# Mutating a minibinder against a stable fly TNF family protein

The target is a TNF family profile domain-containing protein from Stomoxys calcitrans.

Target sequence: MAAKKHWSYELIDMTFYTSNTDILEVEYEVKRISRGRYGFSGFLDFKTDLDDSVLVDVSLKRSQRREGPYRDTSMKAPNVTLSTAMNVYYKLMIMDTVAECCENAPVFKKRFETPLTKRRVIINECEMSQDGMPLIMPDGFYLLRTSFFGDNFHAYLDTLILITNE

Starting binder sequence: NIKEEIANVAMAIEFLANLIIRMRKFMDDEGADEEDKEYLEVLEKQLKKFQKKLKKLMKEAKEQ

Modelled complex:
Amino acid sequence: MAAKKHWSYELIDMTFYTSNTDILEVEYEVKRISRGRYGFSGFLDFKTDLDDSVLVDVSLKRSQRREGPYRDTSMKAPNVTLSTAMNVYYKLMIMDTVAECCENAPVFKKRFETPLTKRRVIINECEMSQDGMPLIMPDGFYLLRTSFFGDNFHAYLDTLILITNE
Amino acid sequence: NIKEEIANVAMAIEFLANLIIRMRKFMDDEGADEEDKEYLEVLEKQLKKFQKKLKKLMKEAKEQ
């Protein structure tokens, strides 16, 4: 039985950096779908197969102001292999959502096995899931950074979220 | 601010606890490989560290 969360979120912005667009390219925009509902659309283009030579880091920083300063929270997933990221974080928190709102998103029934094959994922108004998130989150601006570190590339996706409690 | 730090650590504890529960369920349902077992141990050690930190912060807050 899940307790009700008293916080809501607003997806403010998303930014992307890649050191090598021949490996990973991203384009997206954030839109309010309706009052209190926010989503993003665009694409994520994996231009080559990725394996466990790729490490994934997820960090979350918080600020009272949009401009900062942003300070680390203790919520993070530091430098895990791609397989761990896919089998623990992606499968358990993300996959069901993206399976509904994305084309060509990786979907697997049992266990993810490398490689994450070359593909262009089309994103159609995906909303962030609150599933697995804490019941209580302090008000503020949260900067979620998902980073990828490979042999010949580094990339990150920054997601800026405003949390408010009723 | 000590209240904010307590909230941040409590937030991390809840996140880790939920993740560990889900990971254990996944490992029970799908089978565990050695990487899964090693990562679960990492998460459990992190959870213990944050639980100790929260206890210290709450003690400090009472002394203020």

All structures and outcomes here come from computed predictions, not from measurements of binding.

## A7K + E30Q

In the binder's first helix, Ala7 grazes target Pro138 and Glu30 rests against target Lys110. Which better describes this mutant in prediction: a stronger binder than the starting design, or a weaker one?

Result: A weaker one, so the start remains the working design. Lys7 lies against Pro138, and Gln30 keeps the Lys110 contact. Removing a negative charge beside a target lysine may cost something, though either mutation could be responsible.

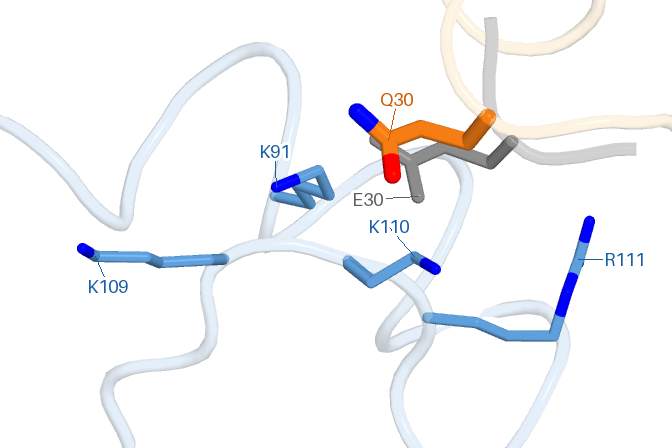
E30Q beside target Lys91, Lys109, Lys110 and Arg111, with the old side chain gray, the new one orange and target residues blue. Dashes in these pictures mark polar contacts in a single prediction; some don't hold up in repeat predictions, and the text doesn't count them.

## A7R + L43M

Binder Ala7 skims target Pro138, while Leu43, in the second helix, just reaches target Tyr89. Is this pair likely to strengthen binding?

Result: No, it is predicted to weaken it. Arg7 meets Pro138, and Met43 only brushes target Val88. A long, positive side chain at position 7 again brings no evident benefit, but the contacts do not explain the decline.

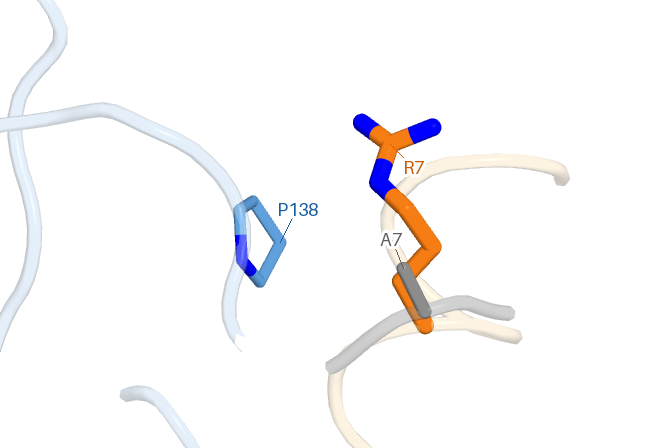
A7R beside target Pro138.

## F15W + E30Y

Binder Phe15, in the first helix, sits against target Met75 and Met93, and Glu30 against target Lys110. Would this mutant be a stronger or a weaker candidate for binding?

Result: Stronger, the prediction suggests, and it becomes the working design. Trp15 keeps both methionines and also reaches target Lys76 and Tyr89, while Tyr30 stays against Lys110. Binder Asn8 gains hydrogen bonds to target Ser74 and binder Leu19 meets target Leu92, although binder Phe26 leaves target Arg111. The larger tryptophan ring plausibly fills this mostly nonpolar patch better, but tyrosine may share the credit.

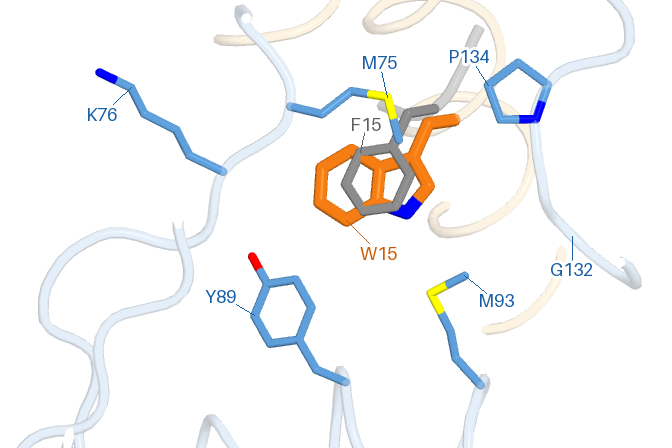
F15W among target Met75, Lys76, Tyr89, Met93, Gly132 and Pro134.

## E4R + L19Y

In the first helix, binder Glu4 hydrogen-bonds to target Gln64, and Leu19 nestles among target Val88, Tyr89, Leu92 and Met93. Following these mutations, how does predicted binding compare with the working design's?

Result: It is far worse. The binder cannot be placed reliably, so the new contacts are unknown. Tyrosine may be too bulky for the site leucine occupies, and the charge reversal at position 4 may also hurt.

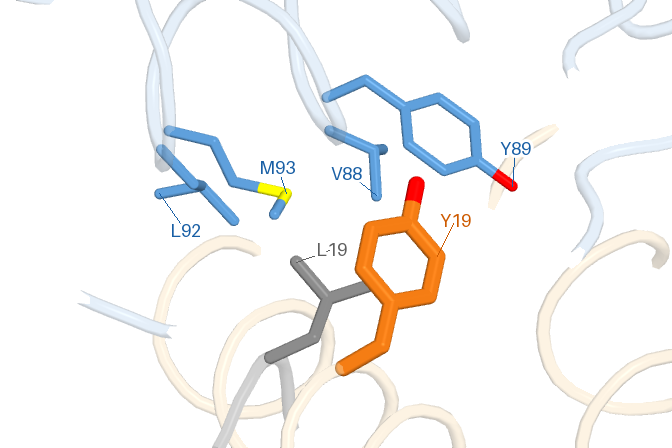
L19Y with target Val88, Tyr89, Leu92 and Met93.

## N8S + E35S

Binder Asn8, in the first helix, touches target Thr73 and hydrogen-bonds to the backbone and side chain of target Ser74. Glu35, in the second, skims target Thr81, Ser83 and Thr84. Does the modelled binder become less sticky toward the target?

Result: Yes, much less sticky in prediction. Ser8 only grazes Thr73 and Ser74, and Ser35 makes no lasting contact. Serine probably lacks the reach to replace asparagine's amide, which can both donate and accept hydrogen bonds.

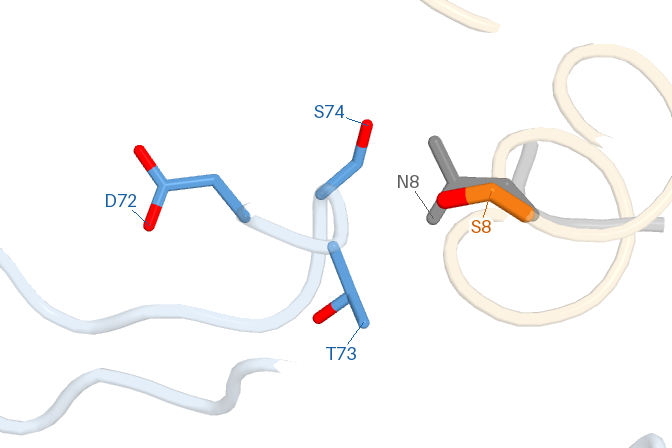
N8S near target Asp72, Thr73 and Ser74.

## F26L + F50Y

Binder Phe26, late in the first helix, lies against target Lys91, Leu92 and Lys110. Phe50, in the second, touches target Ser74. Is this mutant better described as a stronger or a weaker predicted binder than the working design?

Result: A weaker one. Tyr50 adds a hydrogen bond to the Ser74 backbone, but Leu26 no longer reaches Lys110. Binder Arg22 loses its salt bridge to target Asp131, and binder Glu35 comes near the like-charged target Asp52. These shifts may outweigh the new bond.

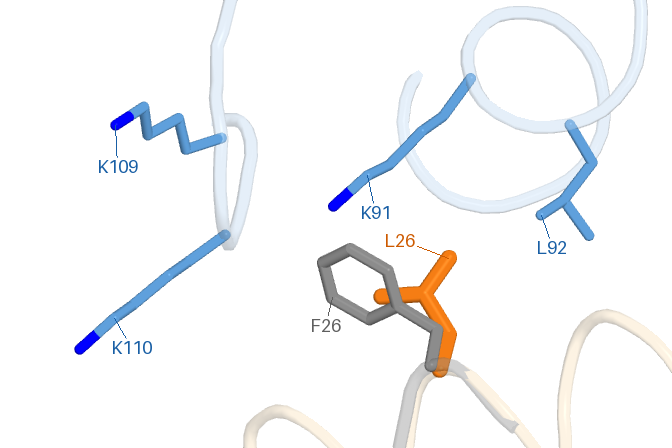
F26L beside target Lys91, Leu92, Lys109 and Lys110.

## E14K + Y39I

Binder Glu14, in the first helix, touches target Pro134 and Leu135 and hydrogen-bonds to the latter's backbone. Tyr39, in the second, covers target Val80, Thr84, Val88 and Tyr89, hydrogen-bonding to the last. Are these mutations likely to strengthen binding?

Result: No, the prediction is much weaker binding. Lys14 touches target Ile136 instead, and Ile39 keeps only Val88. Both hydrogen bonds disappear, and binder Leu19 and Met23 lose Val88. A new salt bridge from binder Arg22 to target Asp96 apparently cannot compensate.

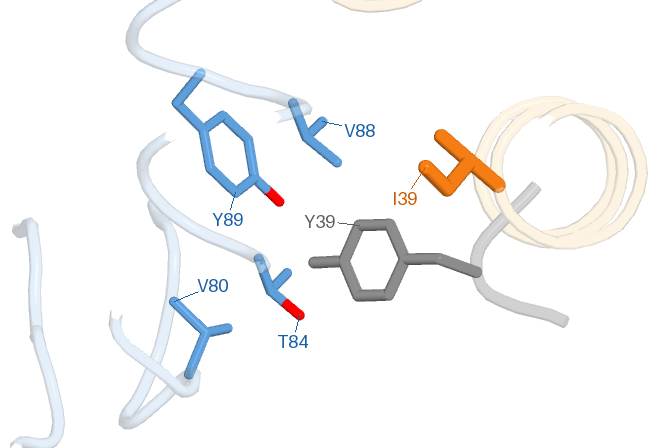
Y39I with target Val80, Thr84, Val88 and Tyr89.

## E4K + D33E

Binder Glu4 hydrogen-bonds to target Gln64, and Asp33, in the loop between the helices, forms a salt bridge with target Arg111. Would this make a stronger or a weaker candidate for binding?

Result: Weaker, going by the prediction. Lys4 only brushes Gln64, and Glu33 touches Arg111 without the salt bridge. Binder Leu19 and Met23 also slip off target Leu92. Glutamate keeps the charge, but its extra carbon may put that charge in the wrong place.

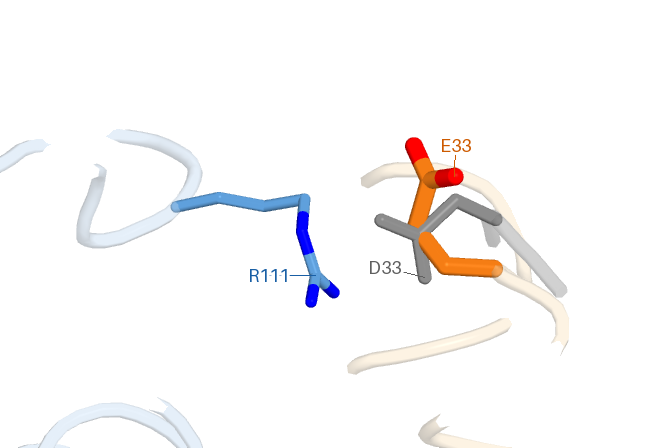
D33E beside target Arg111.

## E14I + G31Q

Binder Glu14 lies along target Pro134 and Leu135, bonding to the Leu135 backbone, while Gly31 in the loop has no persistent target contact. After these mutations, how does the binder compare with the working design?

Result: It is expected to bind worse. Ile14 touches Pro134 and target Ile136, and Gln31 skims target Arg111. Backbone hydrogen bonds appear elsewhere, but binder Leu19 loses target Leu92 and Met93. Like lysine, isoleucine has no side-chain acceptor for the Leu135 backbone, which may matter.

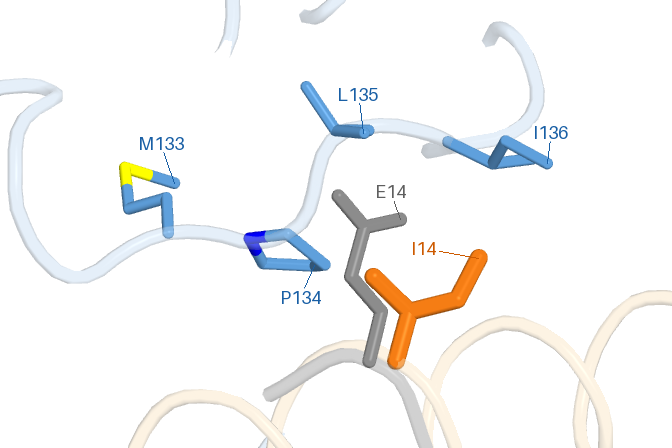
E14I near target Met133, Pro134, Leu135 and Ile136.

## L19S + F26L

Binder Leu19 sits among target Val88, Tyr89, Leu92 and Met93, and Phe26 against target Lys91, Leu92 and Lys110. Is the mutant predicted to be less sticky toward the target?

Result: Yes, far less. Ser19 hydrogen-bonds to Tyr89 but gives up the nonpolar contacts, and Leu26 moves to target Asn87. Binder Asn8 loses its hold on target Thr73 and Ser74. A small polar residue probably leaves the hydrophobic patch unfilled and lets the binder shift.

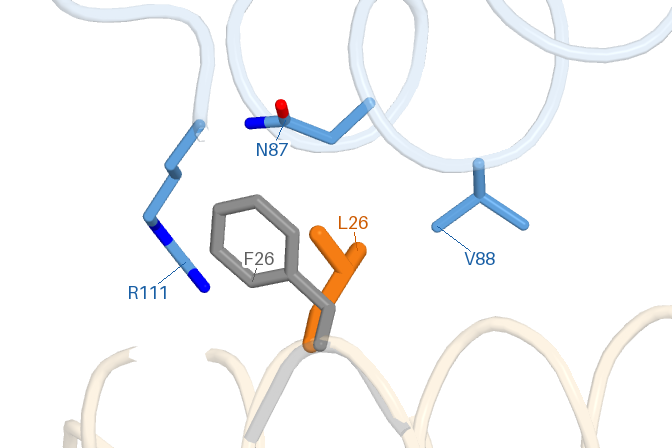
F26L near target Asn87, Val88 and Arg111, with the old binder superimposed on the new pose.

## E4Y + E35D

Binder Glu4 hydrogen-bonds to target Gln64, and Glu35 lightly touches target Thr81, Ser83 and Thr84. Which description fits the prediction: a stronger binder than the working design, or a weaker one?

Result: A weaker one. Tyr4 rests against target Arg62 and Pro138 instead of bonding to Gln64, and Asp35 has no regular partner. Losing the acid at position 4, or the reach at position 35, could account for this.

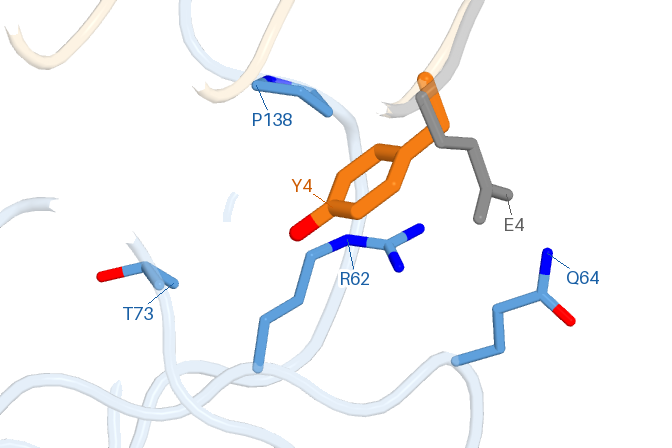
E4Y among target Arg62, Gln64, Thr73 and Pro138.

## M23I + Y30D

In the first helix, binder Met23 lies over target Val88 and Leu92, and Tyr30 against target Lys110. Is this pair likely to strengthen binding?

Result: No, it is predicted to weaken it greatly. Asp30 keeps Lys110 and forms a salt bridge with target Lys91, but Ile23 retains only Val88, and binder Asn8 loses its bonds to target Ser74. The shorter, branched isoleucine may fit poorly, or the new charge pair may draw the helix out of position.

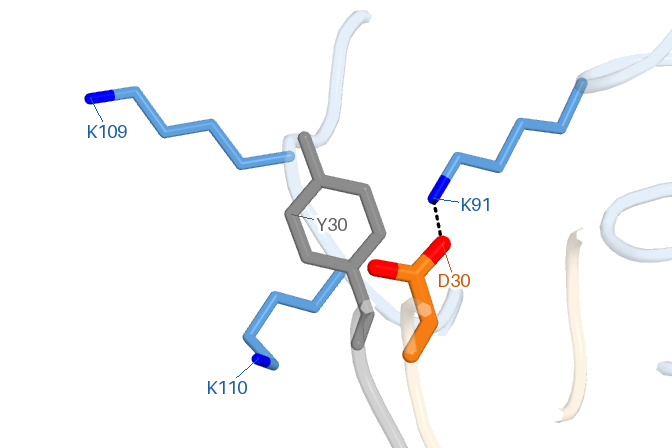
Y30D beside target Lys91, Lys109 and Lys110.

## N18I + Y39A

Binder Asn18, midway along the first helix, grazes target Gly132 and Met133. Tyr39 spans target Val80, Thr84, Val88 and Tyr89, with a hydrogen bond to Tyr89. Would this mutant be a stronger or a weaker candidate?

Result: Much weaker, as modelled. Ile18 settles against Gly132, but Ala39 only skims Val88. Binder Trp15 picks up target Leu60, while binder Asn8 loses its bonds to target Ser74. Alanine, like isoleucine, lacks tyrosine's broad ring and hydroxyl, making position 39 the likelier cause.

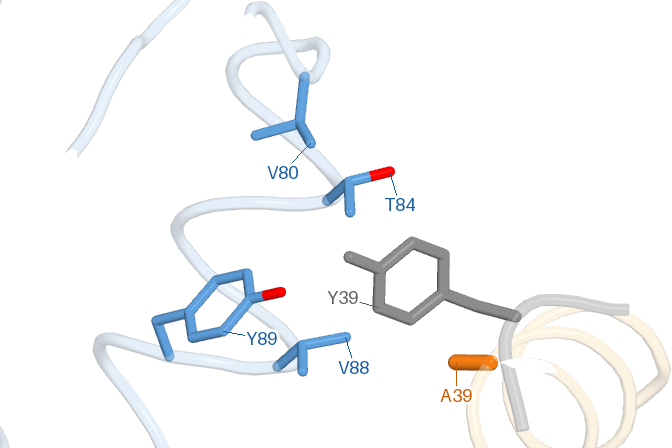
Y39A with target Val80, Thr84, Val88 and Tyr89.

## D33Q + L43I

Binder Asp33 makes its salt bridge with target Arg111, and Leu43 brushes target Val88 and Tyr89. Following these mutations, how does computed binding compare with the working design's?

Result: It is worse. Gln33 still touches Arg111 but has no charge to pair with it, and Ile43 makes no consistent contact. Binder Asn8 also loses a bond to target Ser74. Together with D33E, this suggests that both aspartate's charge and its length suit the loop.

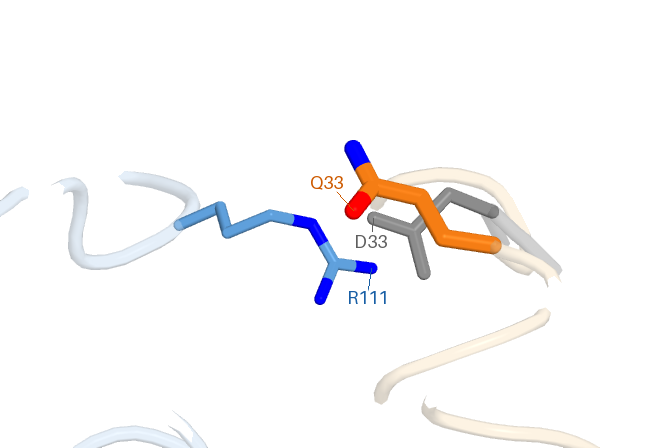
D33Q beside target Arg111.

## E4D + F26N

Binder Glu4 hydrogen-bonds to target Gln64, and Phe26 rests against target Lys91, Leu92 and Lys110. Does the modelled binder become less sticky toward the target?

Result: No, it is predicted to be stickier, and this mutant becomes the working design. Asp4 keeps the negative charge but only grazes Gln64, so that hydrogen bond seems dispensable. Asn26 loses Lys110, stays against Lys91 and Leu92, and adds a hydrogen bond to Lys91. An amide may suit this lysine as neither phenylalanine nor leucine can, though the two mutations are not tested separately.

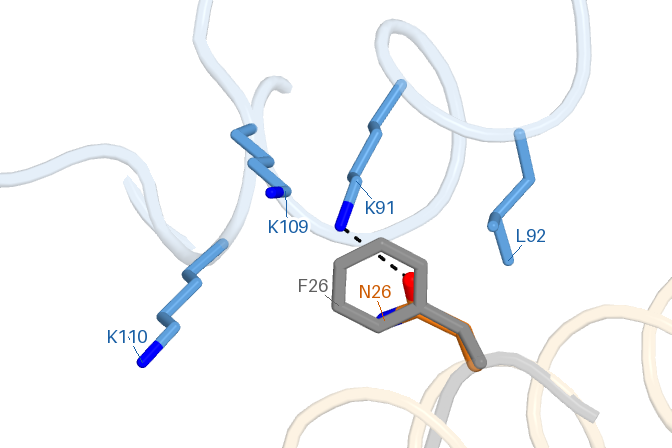
F26N beside target Lys91, Leu92, Lys109 and Lys110.

## N1S + N18I

Binder Asn1, at the chain's tip, has no lasting target contact, and Asn18 skims target Gly132. Is this mutant a stronger or a weaker predicted binder than the working design?

Result: Neither; it is expected to bind about equally, and the working design stays. Ser1 remains free, and Ile18 sits more closely against Gly132. The apparent tolerance of N18I points further toward Y39A as the cause of the earlier large drop.

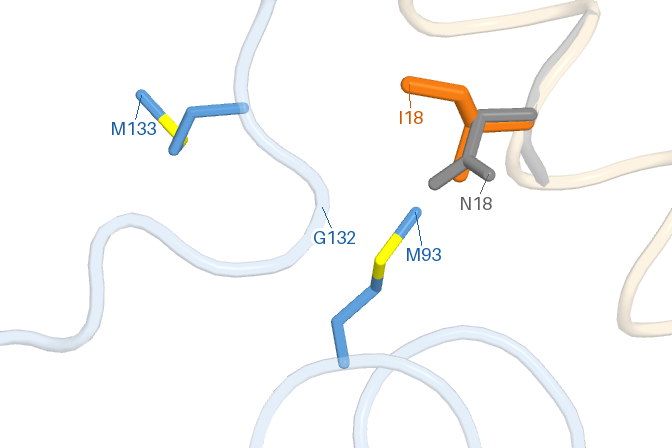
N18I near target Met93, Gly132 and Met133.

## N8L + M11Y

Binder Asn8 touches target Thr73 and hydrogen-bonds to target Ser74. Met11, a helical turn away, fits among target Thr73, Met75, Pro134, Met137 and Pro138. Are these mutations likely to strengthen binding?

Result: No, they are predicted to weaken it sharply. Leu8 moves to target Arg62 and Pro138, with no bonds to Ser74. Tyr11 trades Thr73 and Pro138 for target Leu60, and binder Trp15 loses target Lys76. The missing amide probably matters, as with N8S, and a rigid ring may fit less well than flexible methionine.

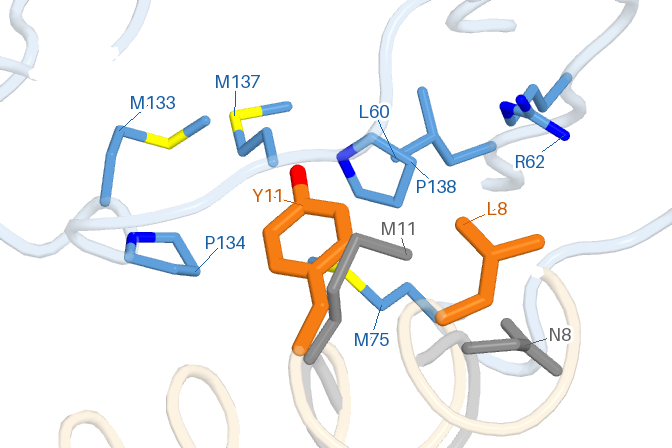
N8L + M11Y with target Leu60, Arg62, Met75, Met133, Pro134, Met137 and Pro138.

## The final design: E4D + F15W + F26N + E30Y

The best design overall carries F15W + E30Y and E4D + F26N. It is predicted to bind far better than the start, and its interface is modelled with confidence.

Final binder sequence: NIKDEIANVAMAIEWLANLIIRMRKNMDDYGADEEDKEYLEVLEKQLKKFQKKLKKLMKEAKEQ

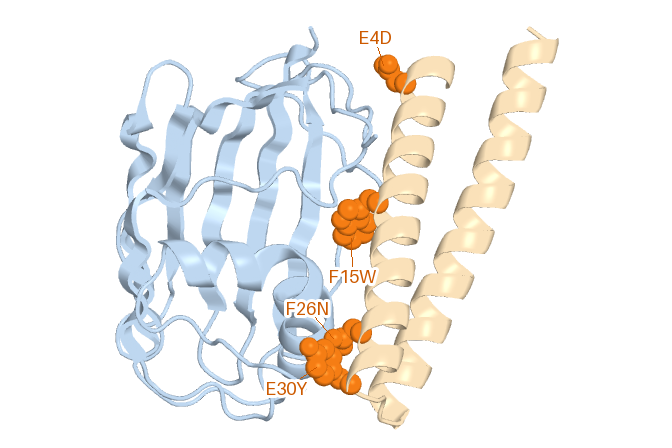
The final complex, with the target pale blue, the binder pale orange and side chains that differ from the start as orange spheres.

## What does this target want from a binder?

Every mutation is tested in a pair, so single-position preferences are inferences. The predictions favor a nonpolar core on the binder's first helix: Met11 against target Met75, Pro134 and Met137, a large aromatic Trp15 reaching target Met75 and Tyr89, and Leu19 and Met23 over target Val88 and Leu92. From the second helix, binder Tyr39 offers both a ring and a hydrogen bond to target Tyr89.

Around that core, they favor well-placed polar groups. Binder Asn8 bonds to target Ser74, Glu14 to the target's Leu135 backbone, and Asn26 to target Lys91. Binder Arg22 pairs with target Asp131, and binder Asp33 and Asp36 with target Arg111. An acid at binder position 4 and tyrosine at 30, beside target Lys109 and Lys110, belong to the favored combination, while positions 1 and 18 appear tolerant.

The predictions disfavor replacing binder Asn8, Glu14 or Asp33, shrinking Tyr39, putting serine or tyrosine at 19, and adding positive charge at 4 or 7. They also caution against gaining a hydrogen bond or salt bridge at the expense of the core contacts or the hold on target Ser74.